The target is a nickel transport protein from Desulfobotulus.

Target sequence: MKFRKLLTVPLAIGFMSLPLTAMAHTPLFSCFDNADGTIYCEGGFSDGSTAAGVPVIVKNGKGEEIQRLVLSRTSDIEFEKPKGNYSVLFDGGEGHRIEIPGSQIFE

Starting minibinder: DPIYRVYLELLPVVVARFGTGYMQNANVSPNAPGYRAHRLAVLIYQEARRRGAYERFRRFAEEARSMDAEELLERLDRFREELAQ

A model of the two together, with the target as the first chain:
């Protein structure tokens, strides 16, 4: 018994038009509200490598730095939730920055 | 730090199933599947670390490699509940 399936998948030029490089090192950064007055943030890279030591900057509603942290050896941090509007910046360097507004940090 | 290493094995599986859009384009909704999956993975890691549940977490992470996105999200939710008991 065998199945012969007609290949109708246009394998597309995508394979030939994309360089197969190690550029899949994409920064990841998420923050969660612990609901106990603290915020937990965790970072990393799409290839599974750690973001330990990457700076994290907490800014107030005016964009002013109010706290500067670094991701721990387990690529995370906890900090006290600011009382007003705020944002959290993962600063992995040029082209590797992610800024999350506090209004998008959920439980 | 063996529990953290298990987490580092699980996170790429979550990324492979849900992509990175939920983390790079801002968190759009708490119900977005990728956001939920990542949050559950973090909660599982935190609970496993608190309880010292290396073997259970190790086994789950091994099983996750063969799950599709729909199964992975359901199993993350179930496993998180089981650990919390």
């Amino acid at each position: 018994m065998k199945f012969r399936k007609l290949l109708t998948v246009p394998l597309a030029i995508g394979f030939m038009s994309l360089p197969l490089t190690a550029m899949a090192h994409t920064p990841l950064f998420s923050c969660f509200d612990n609901a106990d007055g603290t915020i937990y943030c965790e970072g990393g890279f799409s290839d599974g490598s750690t973001a330990a030591g990457v700076p994290v900057i907490v800014k107030n509603g005016k964009g002013e730095e109010i706290q500067r942290l670094v991701l721990s050896r387990t690529s995370d941090i906890e900090f006290e939730k600011p009382k007003g509007n705020y944002s959290v910046l993962f600063d992995g360097g040029e082209g590797h920055r992610i800024e999350i507004p506090g209004s998008q940090i959920f439980e | 730090d063996p529990i953290y290493r298990v987490y580092l094995e699980l996170l790429p599986v979550v990324v492979a199933r849900f992509g990175t859009g939920y983390m790079q384009n801002a968190n759009v909704s708490p119900n977005a599947p990728g956001y939920r999956a990542h949050r559950l993975a973090v909660l599982i890691y935190q609970e496993a670390r608190r309880r010292g549940a290396y073997e259970r977490f190790r086994r789950f992470a091994e099983e996750a490699r063969s799950m599709d996105a729909e199964e992975l999200l359901e199993r993350l939710d179930r496993f998180r509940e089981e650990l919390a008991q």

Every structure and outcome here is a computational prediction, and none has been confirmed by experiment.

## Mutant 1: binder helix 2

Q: Could Met23→Tyr cost the binder some of its grip on the target?

A: No, the predicted grip stays about the same, and the starting design remains the baseline, our best so far. Methionine lies against target Leu28, Phe29 and Ser30. Tyrosine keeps the two hydrophobic partners, while binder Ala26 gains contact with target Ile100, perhaps offsetting the loss.

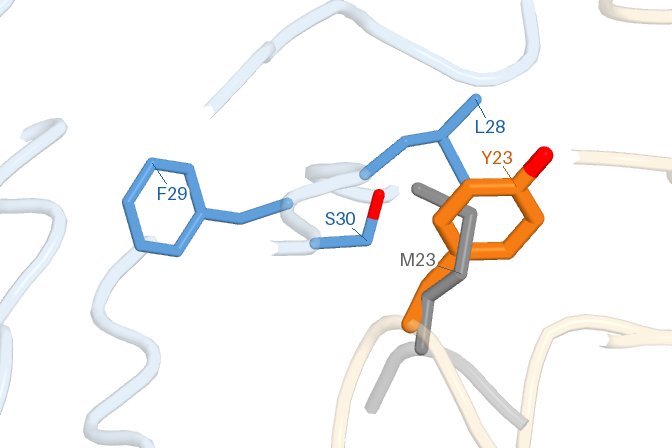
Met23→Tyr, with the old side chain gray, the new one orange, and target Leu28, Phe29 and Ser30 blue. In every panel, a dashed line is a polar contact in that particular model; the text counts only contacts that most of the models share.

## Mutant 2: binder helices 1 and 3

Q: Is Tyr7→Glu + Leu11→Lys + Tyr35→Asn predicted to be better, worse or tied?

A: Worse, with no reliable binding pose. In the baseline, Tyr7 hydrogen-bonds to target Glu42, Leu11 grazes that residue, and Tyr35 rests on target Phe32 and Phe106. Like-charge repulsion and lost aromatic packing are both plausible causes.

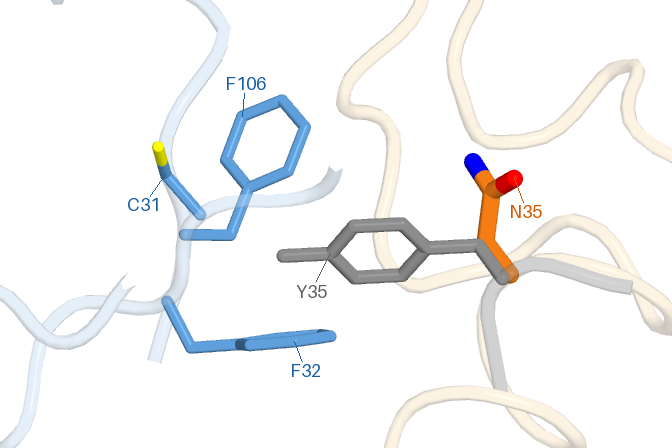
Tyr35→Asn overlaid on the baseline pose, beside target Phe32 and Phe106.

## Mutant 3: binder helix 3

Q: Does Tyr35→Glu + Arg39→Ala + Gln46→Leu tighten or loosen the modelled complex?

A: It loosens it greatly, leaving the pose uncertain. Baseline Tyr35 and Arg39 both cover target Phe32, whereas Gln46 only brushes target Tyr40. Uncovering the phenylalanine may matter, although the three effects cannot be separated.

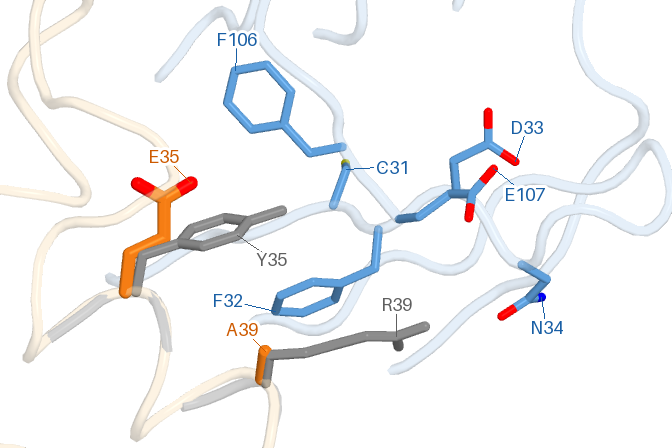
Tyr35→Glu + Arg39→Ala overlaid on the baseline pose, near target Phe32 and Phe106.

## Mutant 4: binder position 35

Q: Could Tyr35→Phe weaken the binder's hold?

A: No, the computed hold is much as before, and the baseline stands. Removing the hydroxyl removes a hydrogen bond to the target's Phe106 backbone, but the ring still meets Phe32 and Phe106. The hydroxyl seems dispensable, though a new salt bridge from binder Arg49 to target Asp76 may compensate.

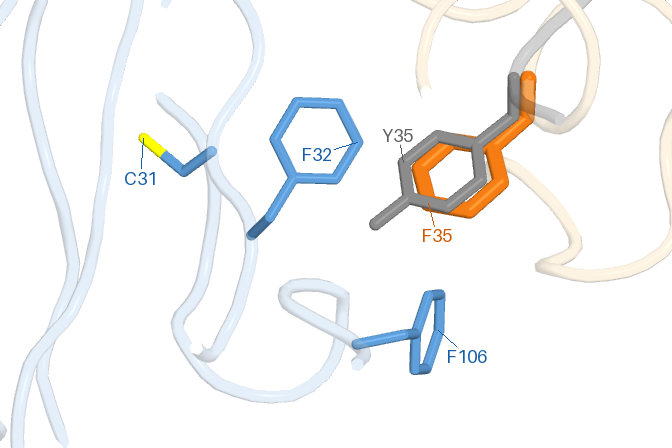
Tyr35→Phe with target Cys31, Phe32 and Phe106.

## Mutant 5: binder position 23

Q: How would you tag Met23→Phe: better, worse or tie?

A: A predicted tie, so methionine stays. Of methionine's target partners, phenylalanine retains only Leu28. Meanwhile binder Gln24 reaches target Ile98, and binder Arg49 pairs with target Asp76. This pose apparently tolerates either ring at position 23.

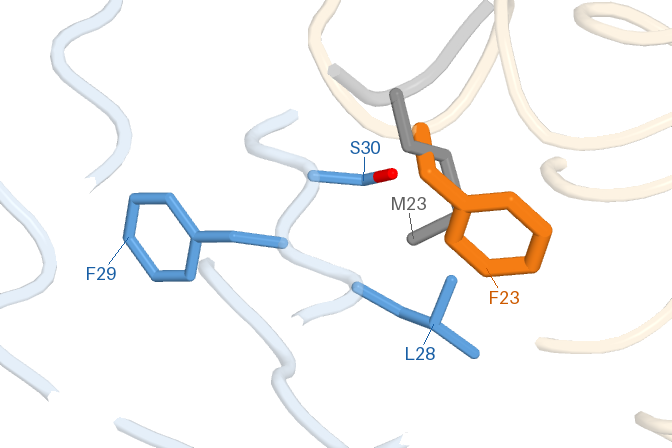
Met23→Phe with target Leu28, Phe29 and Ser30.

## Mutant 6: the binder loop

Q: In the model, does Ser29→Asn tighten or loosen the complex?

A: Neither, and the baseline is retained. Serine only skims target Phe106, and asparagine finds no lasting partner, so there was probably little to lose. New contacts from binder Val28 to target Gln104 and Phe106 bring no evident benefit.

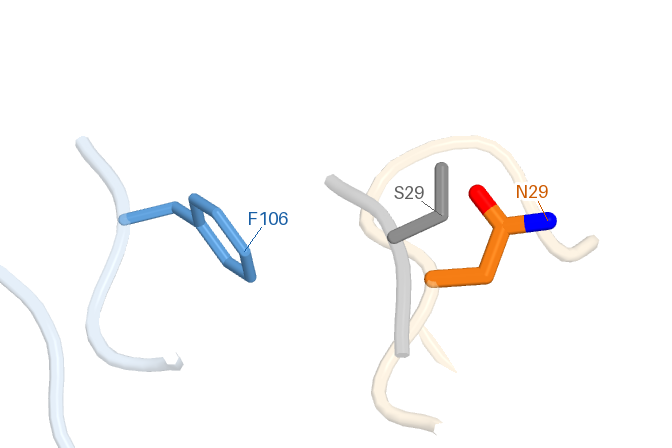
Ser29→Asn beside target Phe106.

## Mutant 7: binder helix 4

Q: Could Glu55→Arg cost the binder some grip?

A: No, the predicted grip tightens greatly, and this becomes the baseline. Neither side chain steadily touches the target, yet the pose shifts. Binder Met23 gains a backbone-to-backbone hydrogen bond with target Phe29, and binder Gln24 settles against target Leu28, while hydrogen bonds to target Ser75 and Ser30 disappear. The charge reversal presumably acts indirectly; the contacts do not show how.

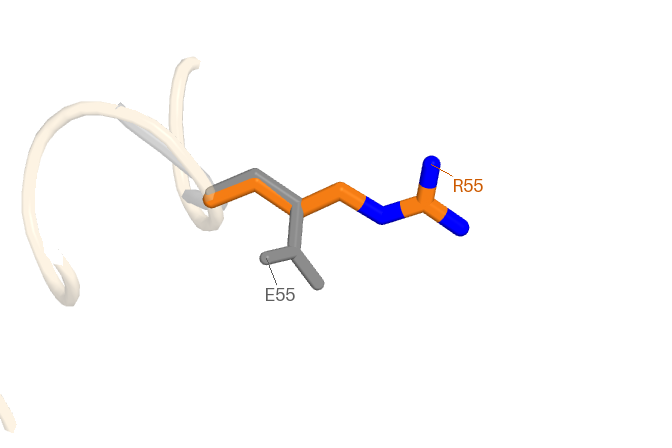
Glu55→Arg, with the old binder overlaid on the new pose and no target residue close enough to draw.

## Mutant 8: binder position 15

Q: Which label fits Val15→Ile: better, worse or tie?

A: Worse, by prediction. This helix 1 valine has no stable target contact in the new baseline. Isoleucine meets target Ala22, but in a different binding pose, suggesting that the added bulk favors a poorer arrangement.

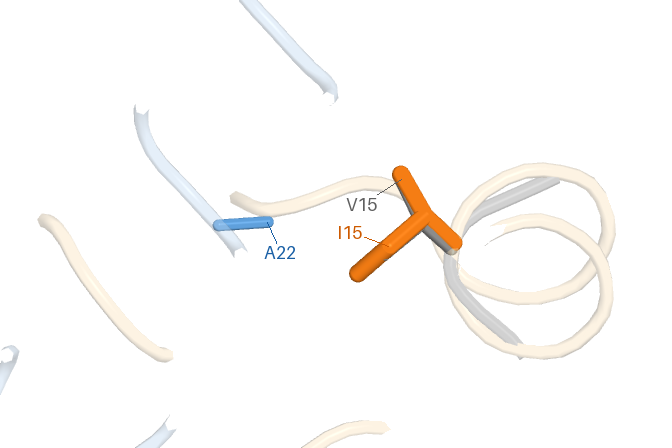
Val15→Ile near target Ala22, with the old binder overlaid on the new pose.

## Mutant 9: binder positions 7, 27 and 39

Q: Does Tyr7→Phe + Asn27→Phe + Arg39→Lys make the computed complex tighter or looser?

A: Far looser. Binder Phe7 still touches target Glu42 but cannot hydrogen-bond to it. In the loop, Phe27 leans on target Gln104, while Lys39 keeps target Phe32 and bonds to the target's Glu107 backbone. The backbone bond from binder Met23 to target Phe29 also goes. The lost bonds may outweigh the gains, but no single mutation can be blamed.

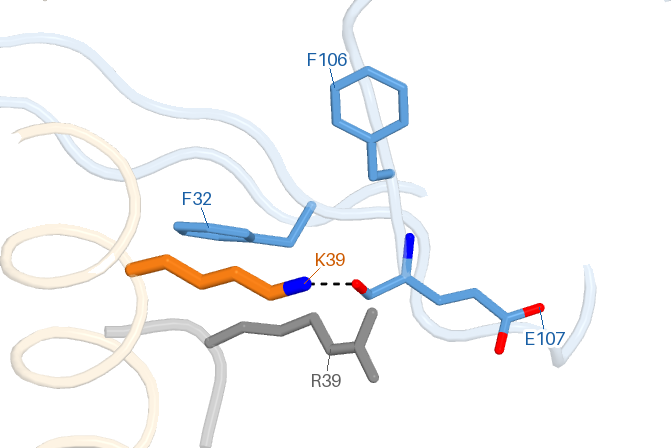
Arg39→Lys with target Phe32, Phe106 and Glu107.

## Mutant 10: binder position 12

Q: Might Pro12→Arg loosen the binder's grip?

A: No, the modelled grip tightens, and Arg12 joins Arg55 in the baseline. Neither proline nor arginine makes a persistent target contact, so contacts do not explain the gain. One possibility is a more regular helix 1, since proline lacks the backbone NH needed for helical hydrogen bonding.

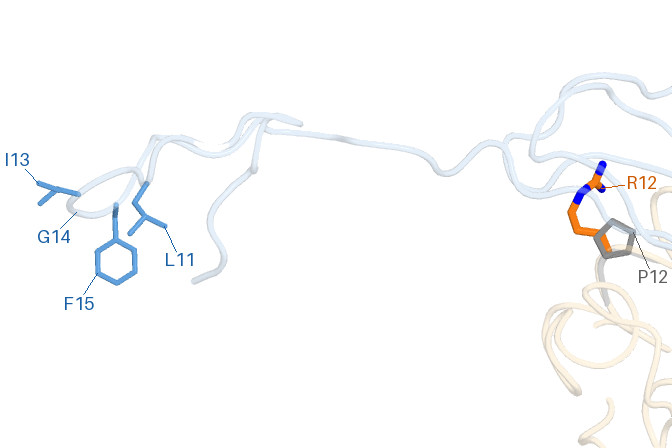
Pro12→Arg with target Leu11, Ile13, Gly14 and Phe15.

## Mutant 11: binder position 23 again

Q: On this baseline, is Met23→Tyr better, worse or tied?

A: Worse in the prediction. Tyrosine contacts target Leu28, Phe29 and Ser30 but gives up the backbone bond to Phe29. The starting design lacks that bond, which may explain why the same mutation ties there.

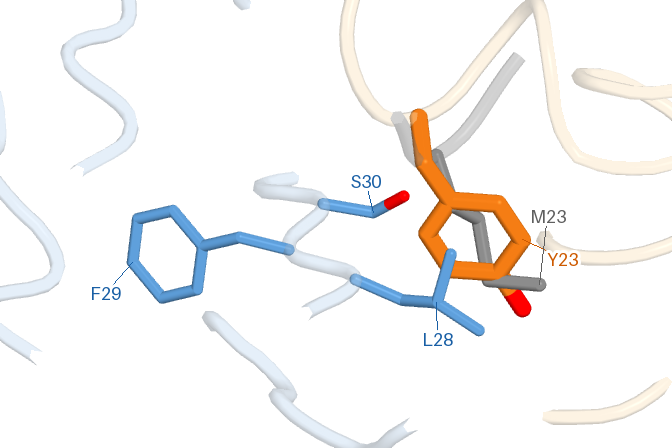
Met23→Tyr against target Leu28, Phe29 and Ser30.

## Mutant 12: a charge in binder helix 2

Q: Does Met23→Glu tighten or loosen the predicted complex?

A: It loosens it sharply, and no dependable pose emerges. Methionine supplies a nonpolar surface for target Leu28. Glutamate would probably pay heavily to shed water beside that hydrophobic side chain.

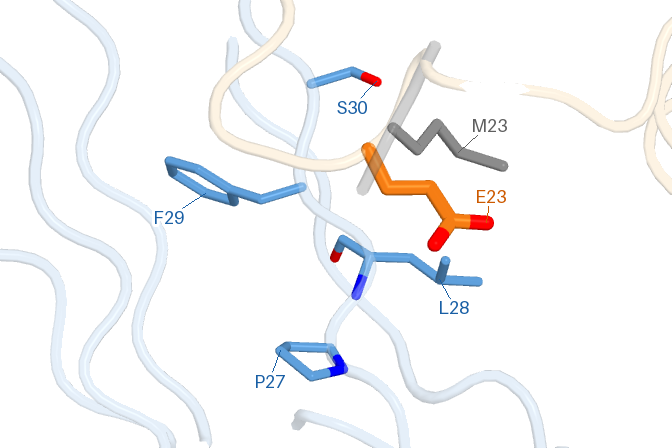
Met23→Glu overlaid on the baseline pose, beside target Pro27 through Ser30.

## Mutant 13: binder positions 7, 23 and 30

Q: Could Tyr7→Arg + Met23→Leu + Pro30→Gly cost the binder some of its hold?

A: Yes, the predicted hold is far weaker. In a shifted pose, Arg7 forms salt bridges with target Glu42 and Asp76. However, Leu23 lacks the backbone bond to target Phe29, and Gly30 scarcely reaches target Phe106, where proline's ring had rested. The causes are entangled, but the salt bridges do not rescue this combination.

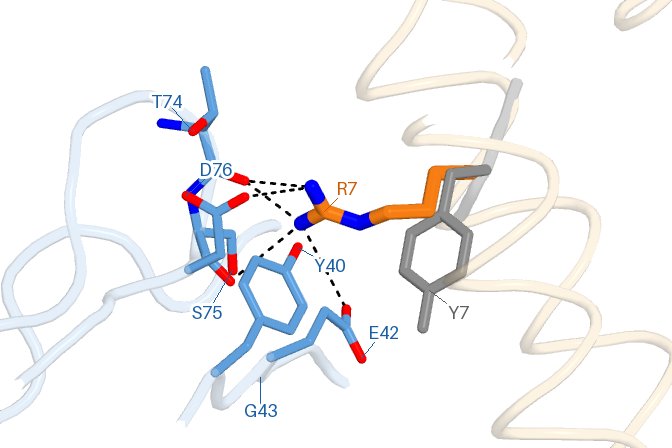
Tyr7→Arg near target Glu42, Thr74, Ser75 and Asp76, with the old binder overlaid on the new pose.

## Mutant 14: binder position 28

Q: Better, worse or tie for Val28→Ala?

A: A computed tie, so valine stays. This loop residue's backbone hydrogen bond to target Gln104 gives way to glancing contact with Gln104 and Phe106. The bond seems to contribute little in this baseline.

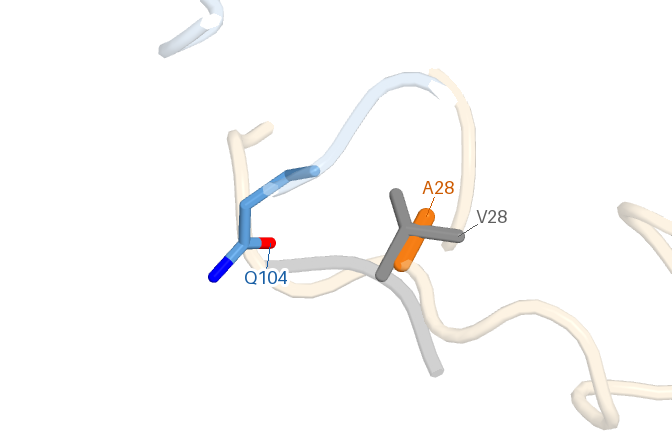
Val28→Ala beside target Gln104.

## Mutant 15: branching in binder helix 2

Q: In the model, does Met23→Val tighten or loosen the complex?

A: It loosens it greatly. Valine still touches target Leu28, but the backbone bond to target Phe29 is gone. Hydrophobicity alone appears insufficient: a short side chain branching near the backbone may hinder an approach that flexible methionine allows.

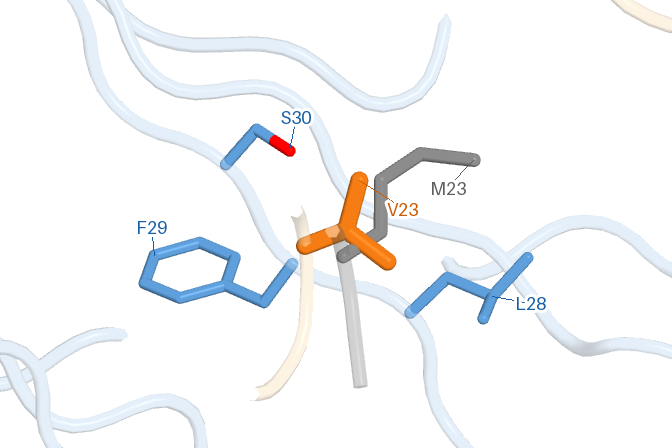
Met23→Val with target Leu28, Phe29 and Ser30.

## Mutant 16: binder positions 20, 29 and 58

Q: Could Thr20→Ile + Ser29→Asp + Arg58→Glu weaken the grip?

A: No, the predicted grip strengthens, and all three enter the baseline. Ile20 sits against target Leu28 as threonine did, plausibly offering a better hydrophobic match. Asp29 and Glu58 have no steady target partners. Binder Val28 gains contact with target Phe106, while binder Tyr35 loses its hydrogen bonds to the target backbone at Cys31 and Phe106. The credit belongs to the combination.

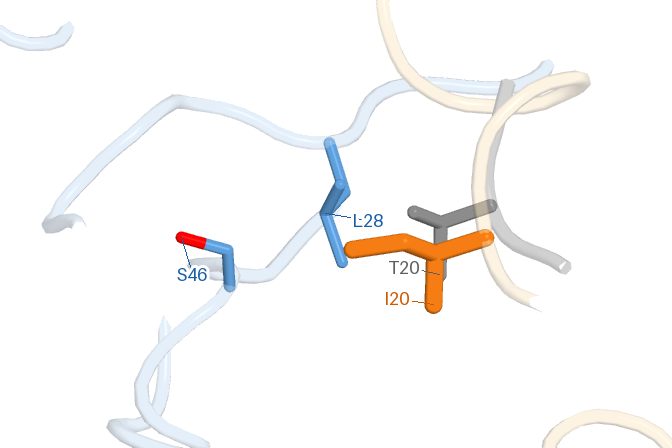
Thr20→Ile with target Leu28 and Ser46.

## Mutant 17: binder position 39

Q: How would you tag Arg39→Lys alone: better, worse or tie?

A: Worse, the model predicts. Both side chains lie on target Phe32, but lysine trades a hydrogen bond to the target backbone at Asp33 for one at Glu107. Binder Tyr35 regains its two bonds without saving the mutant. Since charge is conserved, arginine's reach and flat guanidinium group probably matter.

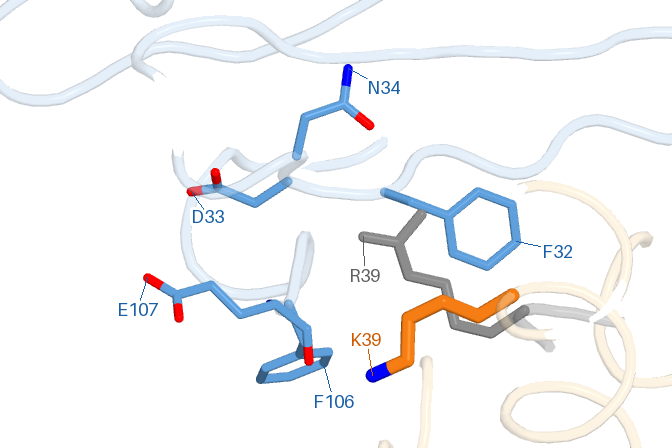
Arg39→Lys among target Phe32, Asp33 and Glu107.

## Mutant 18: binder position 28 again

Q: On the present baseline, does Val28→Ala tighten or loosen the modelled complex?

A: It loosens it. Valine now rests on target Phe106 besides bonding to target Gln104, and alanine hardly reaches either. Having that hydrophobic contact to lose may explain the difference from the earlier tie.

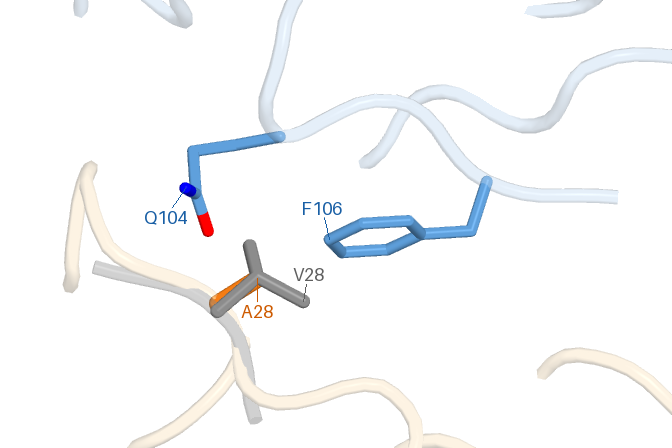
Val28→Ala with target Gln104 and Phe106.

## Mutant 19: binder positions 4, 11 and 35

Q: Could Tyr4→Arg + Leu11→Ala + Tyr35→Glu cost the binder some grip?

A: Yes, the predicted grip is far looser, and the binder cannot be placed reliably. In the baseline, Tyr4 lies against target Thr74 and bonds to its backbone, Leu11 grazes target Glu42, and Tyr35 covers target Phe32. Losing both rings is a likely cause, though neither loss is isolated.

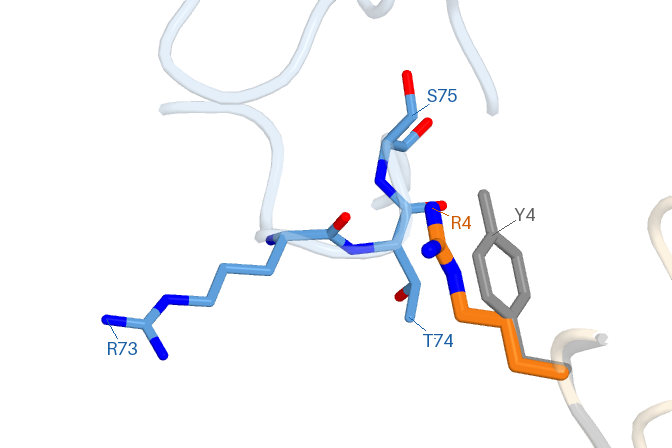
Tyr4→Arg overlaid on the baseline pose, near target Arg73, Thr74 and Ser75.

## What this target wants

The best design carries Pro12→Arg + Thr20→Ile + Ser29→Asp + Glu55→Arg + Arg58→Glu. It is predicted to be far better than the start, with a confidently modelled interface.

Final sequence: DPIYRVYLELLRVVVARFGIGYMQNANVDPNAPGYRAHRLAVLIYQEARRRGAYRRFERFAEEARSMDAEELLERLDRFREELAQ

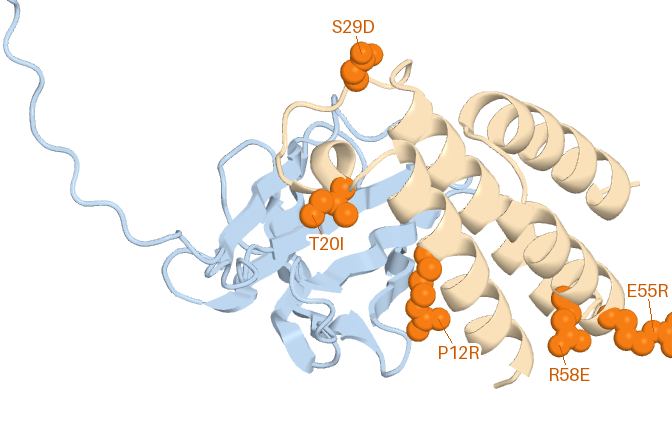
The final complex, with the target pale blue, the binder pale orange and the changed side chains as orange spheres.

The predictions favor hydrophobic cover for target Leu28, supplied by binder Ile20 and Met23. Of the residues tried at position 23, only methionine shows the backbone bond to target Phe29. Once that bond is present, tyrosine is worse, and valine and glutamate are far worse.

Target Phe32 appears to want an aromatic ring at binder position 35 and arginine at 39, alongside binder His38. Target Phe106 is served by the binder's nonpolar Val28 and Pro30. Binder Tyr7 and His38 offer hydrogen bonds to target Glu42, and binder Tyr4 to the target's Thr74 backbone, although their individual contributions are untested. Away from the steady contacts, the predictions also favor arginine at binder positions 12 and 55.

The models argue against lysine at binder position 39 and against trimming Val28 once it reaches target Phe106. They also disfavor replacing the binder's interface tyrosines with charged or small polar residues, though that evidence comes only from combined mutations.